A surface that mixes oily side chains, exposed backbone and scattered charges poses a chemical problem: a binder has to cover the nonpolar parts while finding partners for any polar groups it shuts away from water. Here the surface belongs to a GGDEF domain-containing protein from Methylobacterium sp. E-016, and the binder is a 73-residue minibinder that meets it with two helices. Every structure and binding effect described here is computed, not measured.

Target, possibly one domain of the full protein: LSLILLDADSFKGFNDRYGHQRGDEALKLIARAIEAVIGRSGDTGYRVGGEEFAVILPDTDKEGARIVASRIREAVAGWKLPHASSKHEVLTVSCGVAQIREGIAIEPAALFRTADAALYEAKRLGRNCVQVSGSVGPDLRLVVGG

Starting binder: DQREALRRAFMIFLDFVIQLQAKRARYRKVAASDDPDEEELEEIAEEIEETYEKKERARRASLREQRRFRRAQ

Backbone model:
């Protein structure tokens, strides 16, 4: 199972420049890009914050999830929606990917934090990219009680 | 606040998805053993059904929170 977290790049600047109605339209377009890439009824992007989305990919390893995340990123960038406050000049997303290896039970918070750390790294490295964390496994597994 | 409720609803949903995957993996392991215990398989199948229903309720709750959050913006 893999988790993709994605975030609209420089979205505060987008809203400040174009207004919240344009911002809301941009978020709807991102949601549609996610749906188009994952393609199945019941598989969708889940909004988890103001400009943040999550995608859950059951039975998918981190390499498969990287491909899905890259397709979403490419779809959003390909809309060429103007973003004057972005260094990419169009609306983009950054993505963080984490996986649970089969047969390992972990808390959902650990998986989320791992994907979020990868997302943070994608932003730090210049945005408009996908970062994949290491697998959440024995070295990253939360032991009972901590 | 509305952001915390949105994230909490997603985390509950994610928790059930993880649980469901783990129970399905356990079912497959028991089913693939040399002498599968049919009573154990039936018990795991019941747990899978219960967990699936909880997951679907949590999914709908997450989507309701998403709609509520969007309207408040």
């Amino acid at each position: 199972l893999s988790l993709i977290l994605l975030d609209a790049d420089s979205f505060k600047g987008f809203n400040d420049r174009y207004g919240h109605q344009r911002g809301d339209e941009a978020l709807k377009l991102i949601a549609r890009a996610i749906e188009a890439v994952i393609g199945r009824s019941g598989d969708t992007g889940y909004r988890v914050g103001g400009e943040e989305f999550a995608v859950i990919l059951p039975d998918t390893d981190k390499e498969g999830a990287r491909i899905v995340a890259s397709r979403i990123r490419e779809a959003v960038a390909g809309w060429k929606l103007p973003h004057a406050s972005s260094k990419h000049e169009v609306l983009t997303v950054s993505c963080g990917v984490a996986q649970i290896r089969e047969g390992i039970a972990i808390e959902p918070a650990a998986l989320f934090r791992t994907a979020d750390a990868a997302l943070y790294e994608a932003k730090r490295l210049g945005r408009n990219c996908v970062q994949v964390s290491g697998s959440v496994g024995p070295d990253l597994r939360l032991v009972v009680g901590g | 606040d509305q952001r915390e409720a949105l994230r909490r609803a997603f985390m509950i949903f994610l928790d059930f998805v993880i649980q469901l995957q783990a129970k399905r993996a356990r079912y497959r392991k028991v089913a693939a053993s040399d002498d599968p215990d049919e009573e154990e398989l039936e018990e795991i199948a019941e747990e899978i059904e219960e967990t699936y229903e909880k997951k679907e309720r949590a999914r709908r709750a997450s989507l309701r929170e998403q709609r509520r959050f969007r309207r408040a913006q």

Each step mutates the parent sequence, the best binder so far, and is compared with it.

Step 1. What does V17I/R59I, one mutation in each helix, do?

Prediction: Computed binding goes down sharply. Binder Ile17 keeps valine's contact with target Ile56 and also reaches target Leu1. Ile59, however, gives up arginine's contact with target Tyr46, binder Leu63 leaves the same ring, and binder Gln66 loses its hydrogen bond to the target's Arg47 backbone. A loosened second helix may outweigh the extra reach.

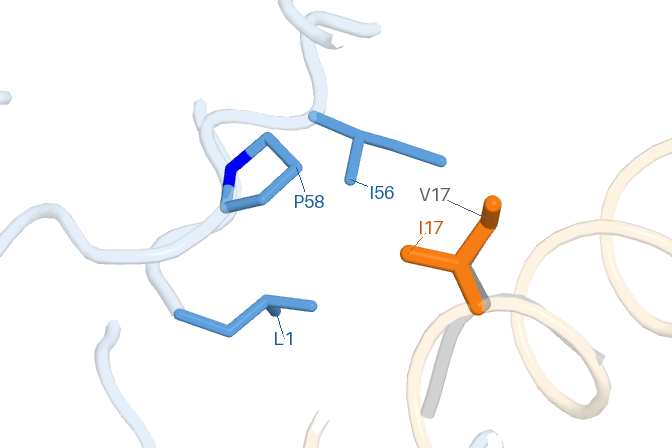
V17I beside target Leu1, Ile56 and Pro58, with the old side chain gray, the new one orange and target residues blue. Only one of the repeated predictions is pictured each time, with dashes for its possible hydrogen bonds; the description keeps to bonds found in a majority of the models.

Step 2. How does R7V/F10I/Q66V fare?

Prediction: It is a large predicted loss. Binder Phe10 nestles among the target's Leu3, Tyr46, Val48, Ala54, Ile56 and Phe112, whereas Ile10 reaches only Tyr46 and Phe112. Val7 loses target Phe112, and Val66 has no side-chain group to hydrogen-bond with the target backbone. Each shorter side chain surrenders something, so the blame cannot be divided.

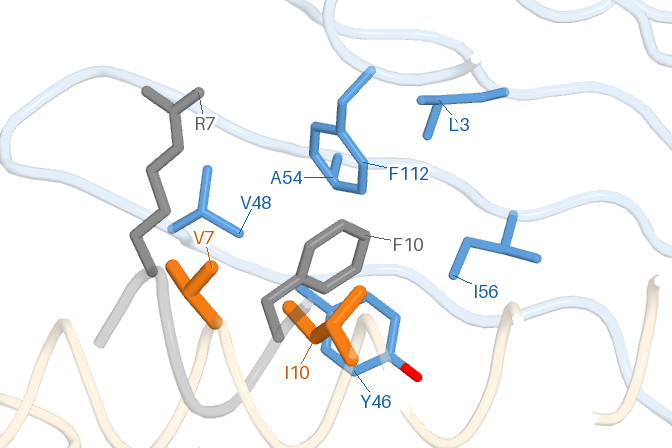
F10I and R7V with target Leu3, Tyr46, Val48, Ala54, Ile56 and Phe112.

Step 3. What follows from F10M/D15L/V17M, all in the first helix?

Prediction: The set is predicted to be harmless, though no improvement. Binder Met10 holds target Tyr46, Val48 and Phe112 but misses the rest of the pocket, and Leu15 only grazes target Pro108. Met17 spreads across the target's Leu1, Ile56 and Pro58. Flexible methionine may be a passable substitute for the ring, or the wider contact at 17 may compensate. The parent sequence stays.

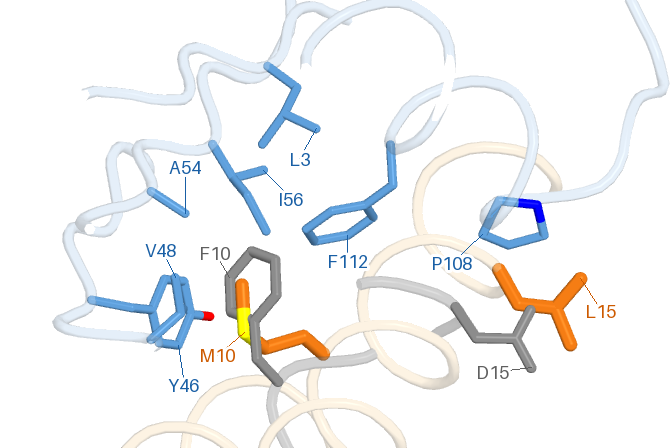
F10M and D15L with target Leu3, Tyr46, Val48, Ala54, Ile56, Pro108 and Phe112.

Step 4. Where does L6W/Q21S/R59L leave the binder?

Prediction: It comes out far behind in the prediction. Binder Trp6 meets the same target residues as leucine, Arg47 through Gly49, so its bulk finds no new partner. Ser21 hardly reaches target Leu1. Leu59 loses target Tyr46, and binder Leu63 follows, as in step 1. Both steps put a hydrophobic residue at 59, which makes that choice suspect, though neither isolates it.

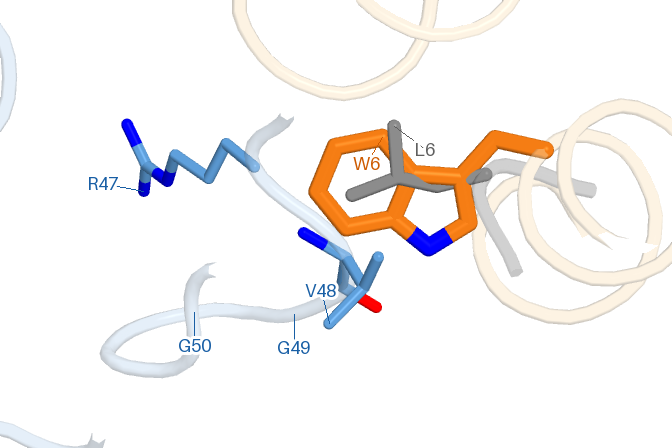
L6W with target Arg47, Val48, Gly49 and Gly50.

Step 5. What is the effect of L6Y/R28Q?

Prediction: Computed binding goes down. Binder Tyr6 adds a hydrogen bond to the backbone of target Gly49, but binder Phe69 loses its contact with that glycine. Neutral Gln28 cannot keep arginine's salt bridge to target Glu102. The new hydrogen bond apparently does not cover the costs.

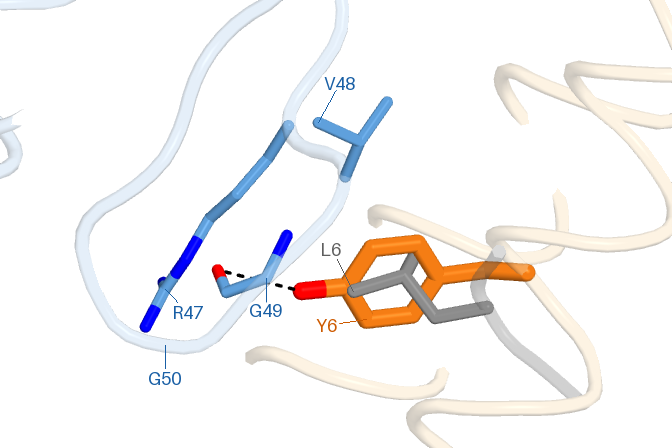
L6Y with target Arg47, Val48, Gly49 and Gly50.

Step 6. How does the binder respond to F13K/Q21E/A61E?

Prediction: The combination is predicted to be harmful. Binder Glu21 adds contact with target Pro58 and a hydrogen bond to the target's Asp59 backbone, while Glu61 stays clear of the interface. Lys13 keeps target Tyr46 but loses Ile56, and binder Arg59 and Leu63 both leave that tyrosine. Replacing an aromatic ring with a charge beside this nonpolar patch is a plausible cause.

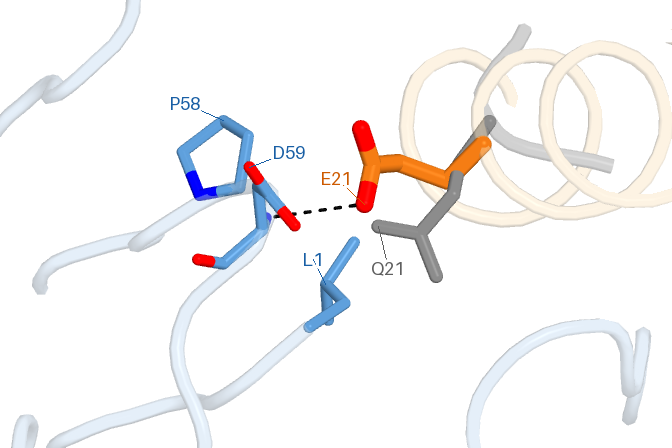
Q21E with target Leu1, Pro58 and Asp59.

Step 7. What happens with F10S/D15N?

Prediction: The predicted loss is large. Binder Asn15 touches target Pro108 just as aspartate does, but Ser10 retains only target Val48 from the whole pocket. Binder Met11 and Ile18 also lose target Pro108 and Ile100, respectively. A small polar side chain probably leaves the hydrophobic hollow unfilled and unsettles the helix.

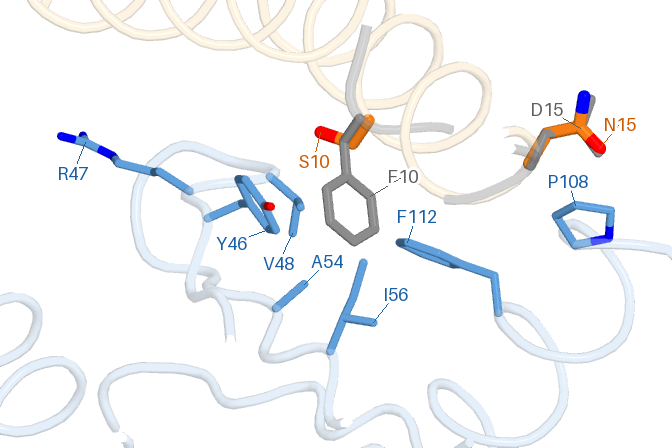
F10S and D15N with target Tyr46, Arg47, Val48, Ala54, Ile56, Pro108 and Phe112.

Step 8. What does S62A/L63R/Q66E, all in the second helix, do?

Prediction: Computed binding goes up. Binder Ala62 rests against target Tyr46, which serine only brushes. Arg63 keeps contact with that ring and adds a hydrogen bond to the target's Gly45 backbone. Glu66 preserves the bond to the target's Arg47 backbone and now touches Tyr46 too. Long side chains seem to suit this strand, since their carbons can cover the ring while their polar tips reach the backbone. Binder Arg59 leaves Tyr46, so that contact looks dispensable. All three mutations carry forward into the new parent sequence.

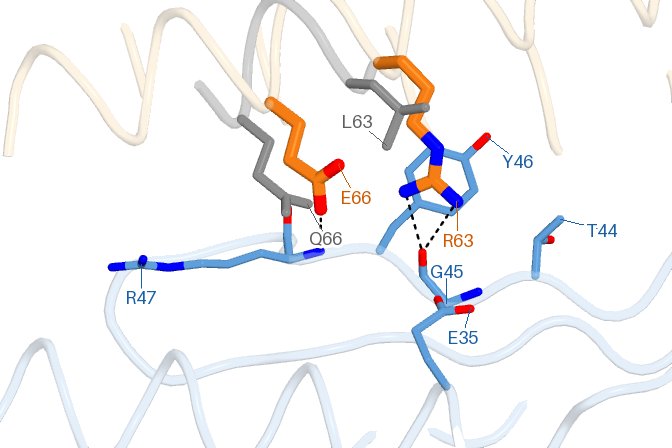
Q66E and L63R with target Glu35, Thr44, Gly45, Tyr46 and Arg47.

Step 9. How does L14I/Q21I/A22Y compare?

Prediction: It is predicted to be very harmful, and the binder cannot be placed reliably on the target. In the parent sequence, binder Leu14 lies against target Ile56 and Pro108, Gln21 now bonds to the target's Asp59 backbone, and Ala22 sits by target Ala105. Isoleucine's branching near the backbone, the loss of a polar tip or tyrosine's bulk could each be responsible, but there are no trustworthy new contacts to tell.

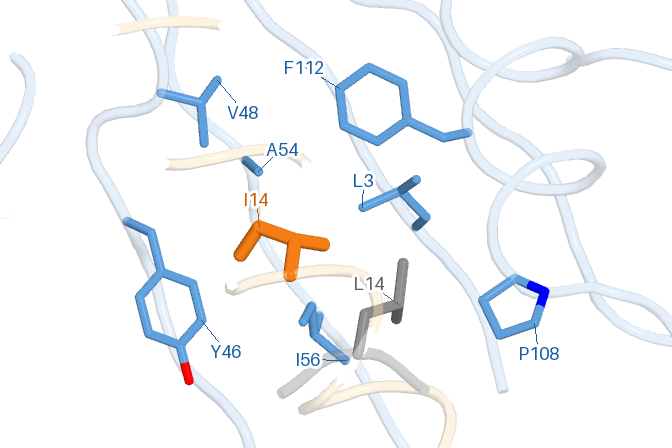
L14I with target Leu3, Tyr46, Val48, Ala54, Ile56, Pro108 and Phe112.

Step 10. What comes of Q21Y/R28H/A62L?

Prediction: Computed binding holds about level. Binder Tyr21 trades the bond to target Asp59 for bonds to the backbone of target Leu1 and Gly103. Leu62 still touches target Tyr46, though binder Glu66 no longer does. His28 drops the salt bridge to target Glu102, suggesting that the bridge is minor or can be offset. The parent sequence is kept.

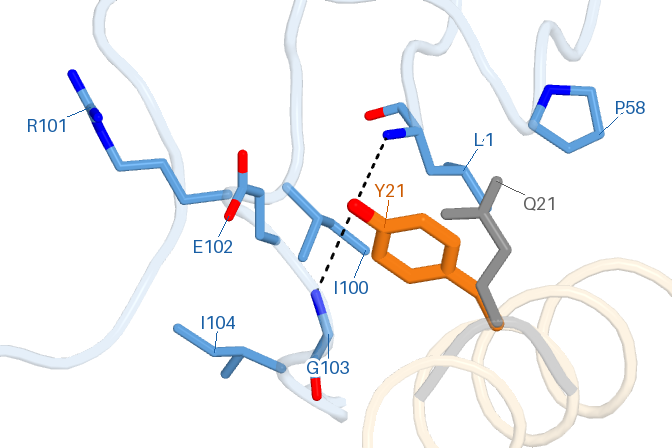
Q21Y with target Leu1, Pro58, Ile100, Arg101, Glu102, Gly103 and Ile104.

Step 11. What about F10T/V17F/R63Y?

Prediction: The variant falls far behind in the prediction, with no dependable bound arrangement. It removes both the ring that fills the pocket and the arginine that bonds to target Gly45, while enlarging the binder residue beside target Leu1. Small, polar Thr10 recalls step 7, but its share of the loss is unknown.

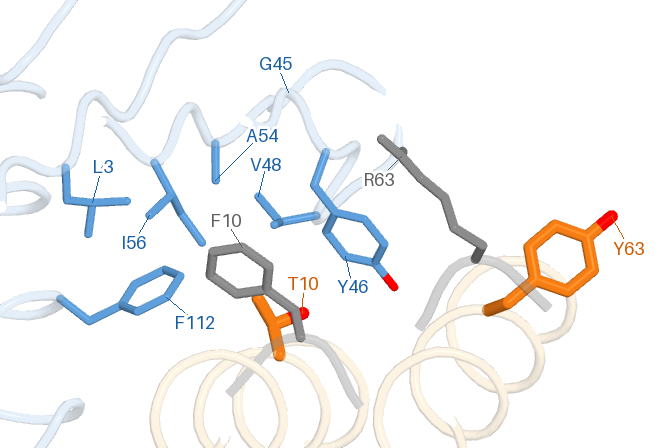
F10T and R63Y with target Leu3, Gly45, Tyr46, Val48, Ala54, Ile56 and Phe112.

Step 12. What does R3Y/F69L, near the binder's two ends, do?

Prediction: The result is a predicted loss. Binder Tyr3 exchanges the parent sequence's salt bridge to target Glu52 for a hydrogen bond to target Arg47 and contact with the Gly49–Gly50 turn. Leu69 loses that turn altogether. Glycines leave the backbone exposed, and the broad ring of binder Phe69 may cover it better than leucine can.

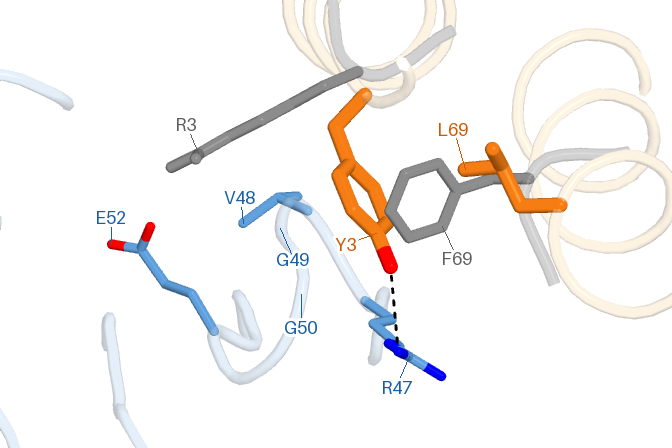
R3Y and F69L with target Arg47, Val48, Gly49, Gly50 and Glu52.

Step 13. How does R28Y/R63E/E66D fare?

Prediction: Computed binding goes down steeply. Binder Glu63 loses target Tyr46 and the bond to Gly45, as expected if the partner is a backbone carbonyl that needs a donor. Asp66 keeps glutamate's charge but, one carbon shorter, scarcely reaches target Arg47. Tyr28 gives up target Glu102. Since step 10 tolerates losing that bridge, the second helix is the likelier source of trouble.

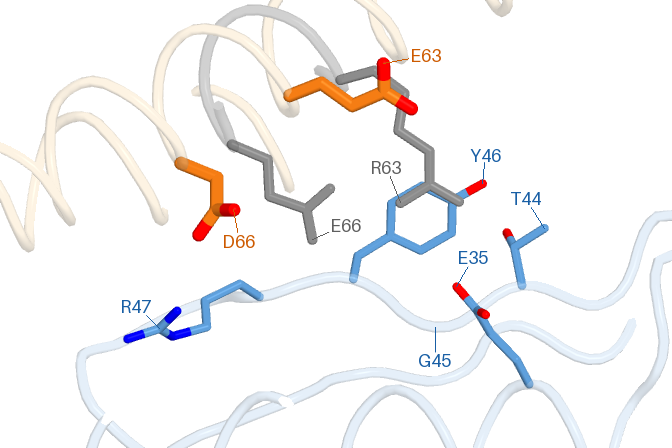
E66D and R63E with target Glu35, Thr44, Gly45, Tyr46 and Arg47.

Step 14. What is the effect of R3E/Q21E?

Prediction: The pair comes out ahead in the prediction. Binder Glu3 gives up the salt bridge to target Glu52 and lies against target Gly49. Glu21 repeats glutamine's contacts with target Leu1 and Pro58 and its bond to the Asp59 backbone. These contacts do not explain the gain, although a carboxylate can be a stronger hydrogen-bond acceptor than an amide. The result also suggests that Q21E is not the problem in step 6. Both mutations join the parent sequence.

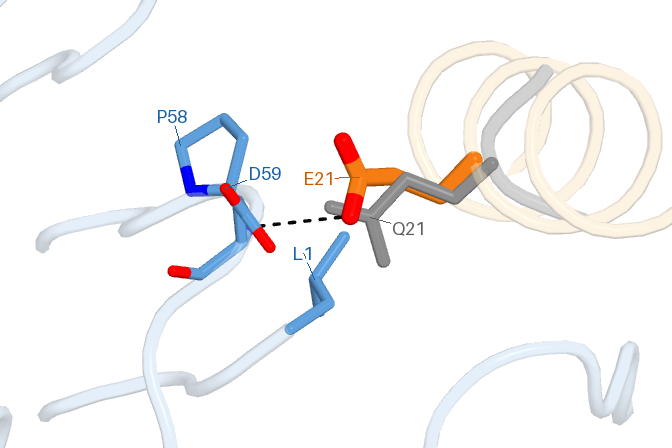
Q21E with target Leu1, Pro58 and Asp59.

Step 15. What follows from F10L/A62L?

Prediction: This pair is predicted to be harmful. Binder Leu10 keeps target Val48 and Phe112 but loses Tyr46, Ala54 and Ile56, while Leu62 maintains its contact with Tyr46. Because A62L is tolerated among other mutations in step 10, the underfilled pocket is the likelier cause. Hydrophobicity alone seems insufficient at position 10.

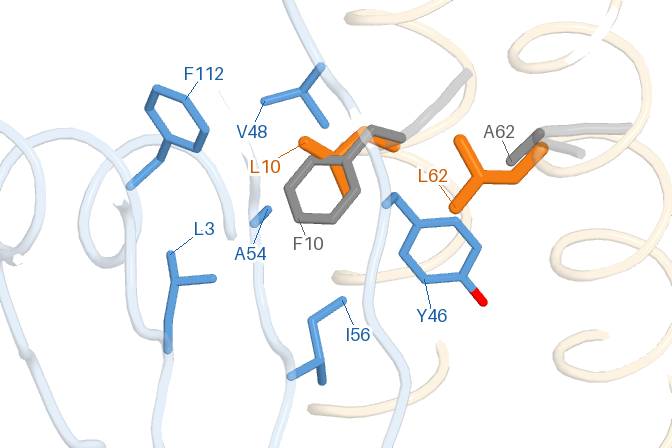
F10L and A62L with target Leu3, Tyr46, Val48, Ala54, Ile56 and Phe112.

Step 16. Where does E46R/R59K leave the binder?

Prediction: There is no appreciable predicted gain or loss. Binder position 46 stays off the target with either charge, and Lys59 only skims target Thr44, so the interface changes little. Binder Glu21 sits near the like charge of target Asp59, without an evident net cost. The parent sequence stands.

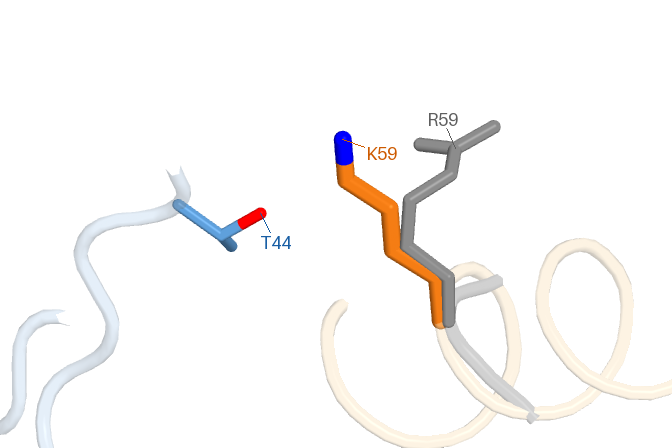
R59K with target Thr44.

The best design is the one from step 14, carrying R3E/Q21E/S62A/L63R/Q66E. It comes out ahead of the starting binder in the prediction, and its interface is modelled with confidence.

Final binder: DQEEALRRAFMIFLDFVIQLEAKRARYRKVAASDDPDEEELEEIAEEIEETYEKKERARRAARREERRFRRAQ

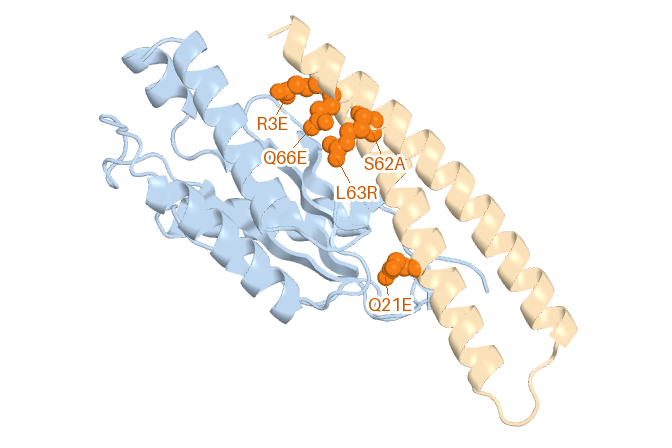
The final complex, with the target pale blue, the binder pale orange and side chains that differ from the start as orange spheres.

What does this target want from a binder? Mutations always come in groups here, so single-position preferences are inferences. The predictions favor a large hydrophobic side chain at binder position 10, best of all phenylalanine, filling the pocket lined by target Tyr46, Val48, Ala54, Ile56 and Phe112. Methionine is tolerated in one combination. Binder Met11, Phe13, Leu14, Val17 and Ile18 extend this nonpolar face toward target Leu1 and Pro108.

Along the target's Gly45–Arg47 strand, the predictions favor alanine at binder position 62, a long hydrogen-bond donor such as arginine at 63, and glutamate at 66, with Phe69 covering the glycine turn. Glutamates at binder positions 3 and 21 are favored together, the latter bonding to target backbone. Binder Arg28 pairs with target Glu102 but appears negotiable.

The predictions weigh against small, polar or branched aliphatic replacements for binder Phe10, lysine at 13, and acid at 63 combined with a shortened side chain at 66. Bulky aromatics at 6, hydrophobic residues at 59 and leucine at 69 appear only in predicted losses and are best treated with caution.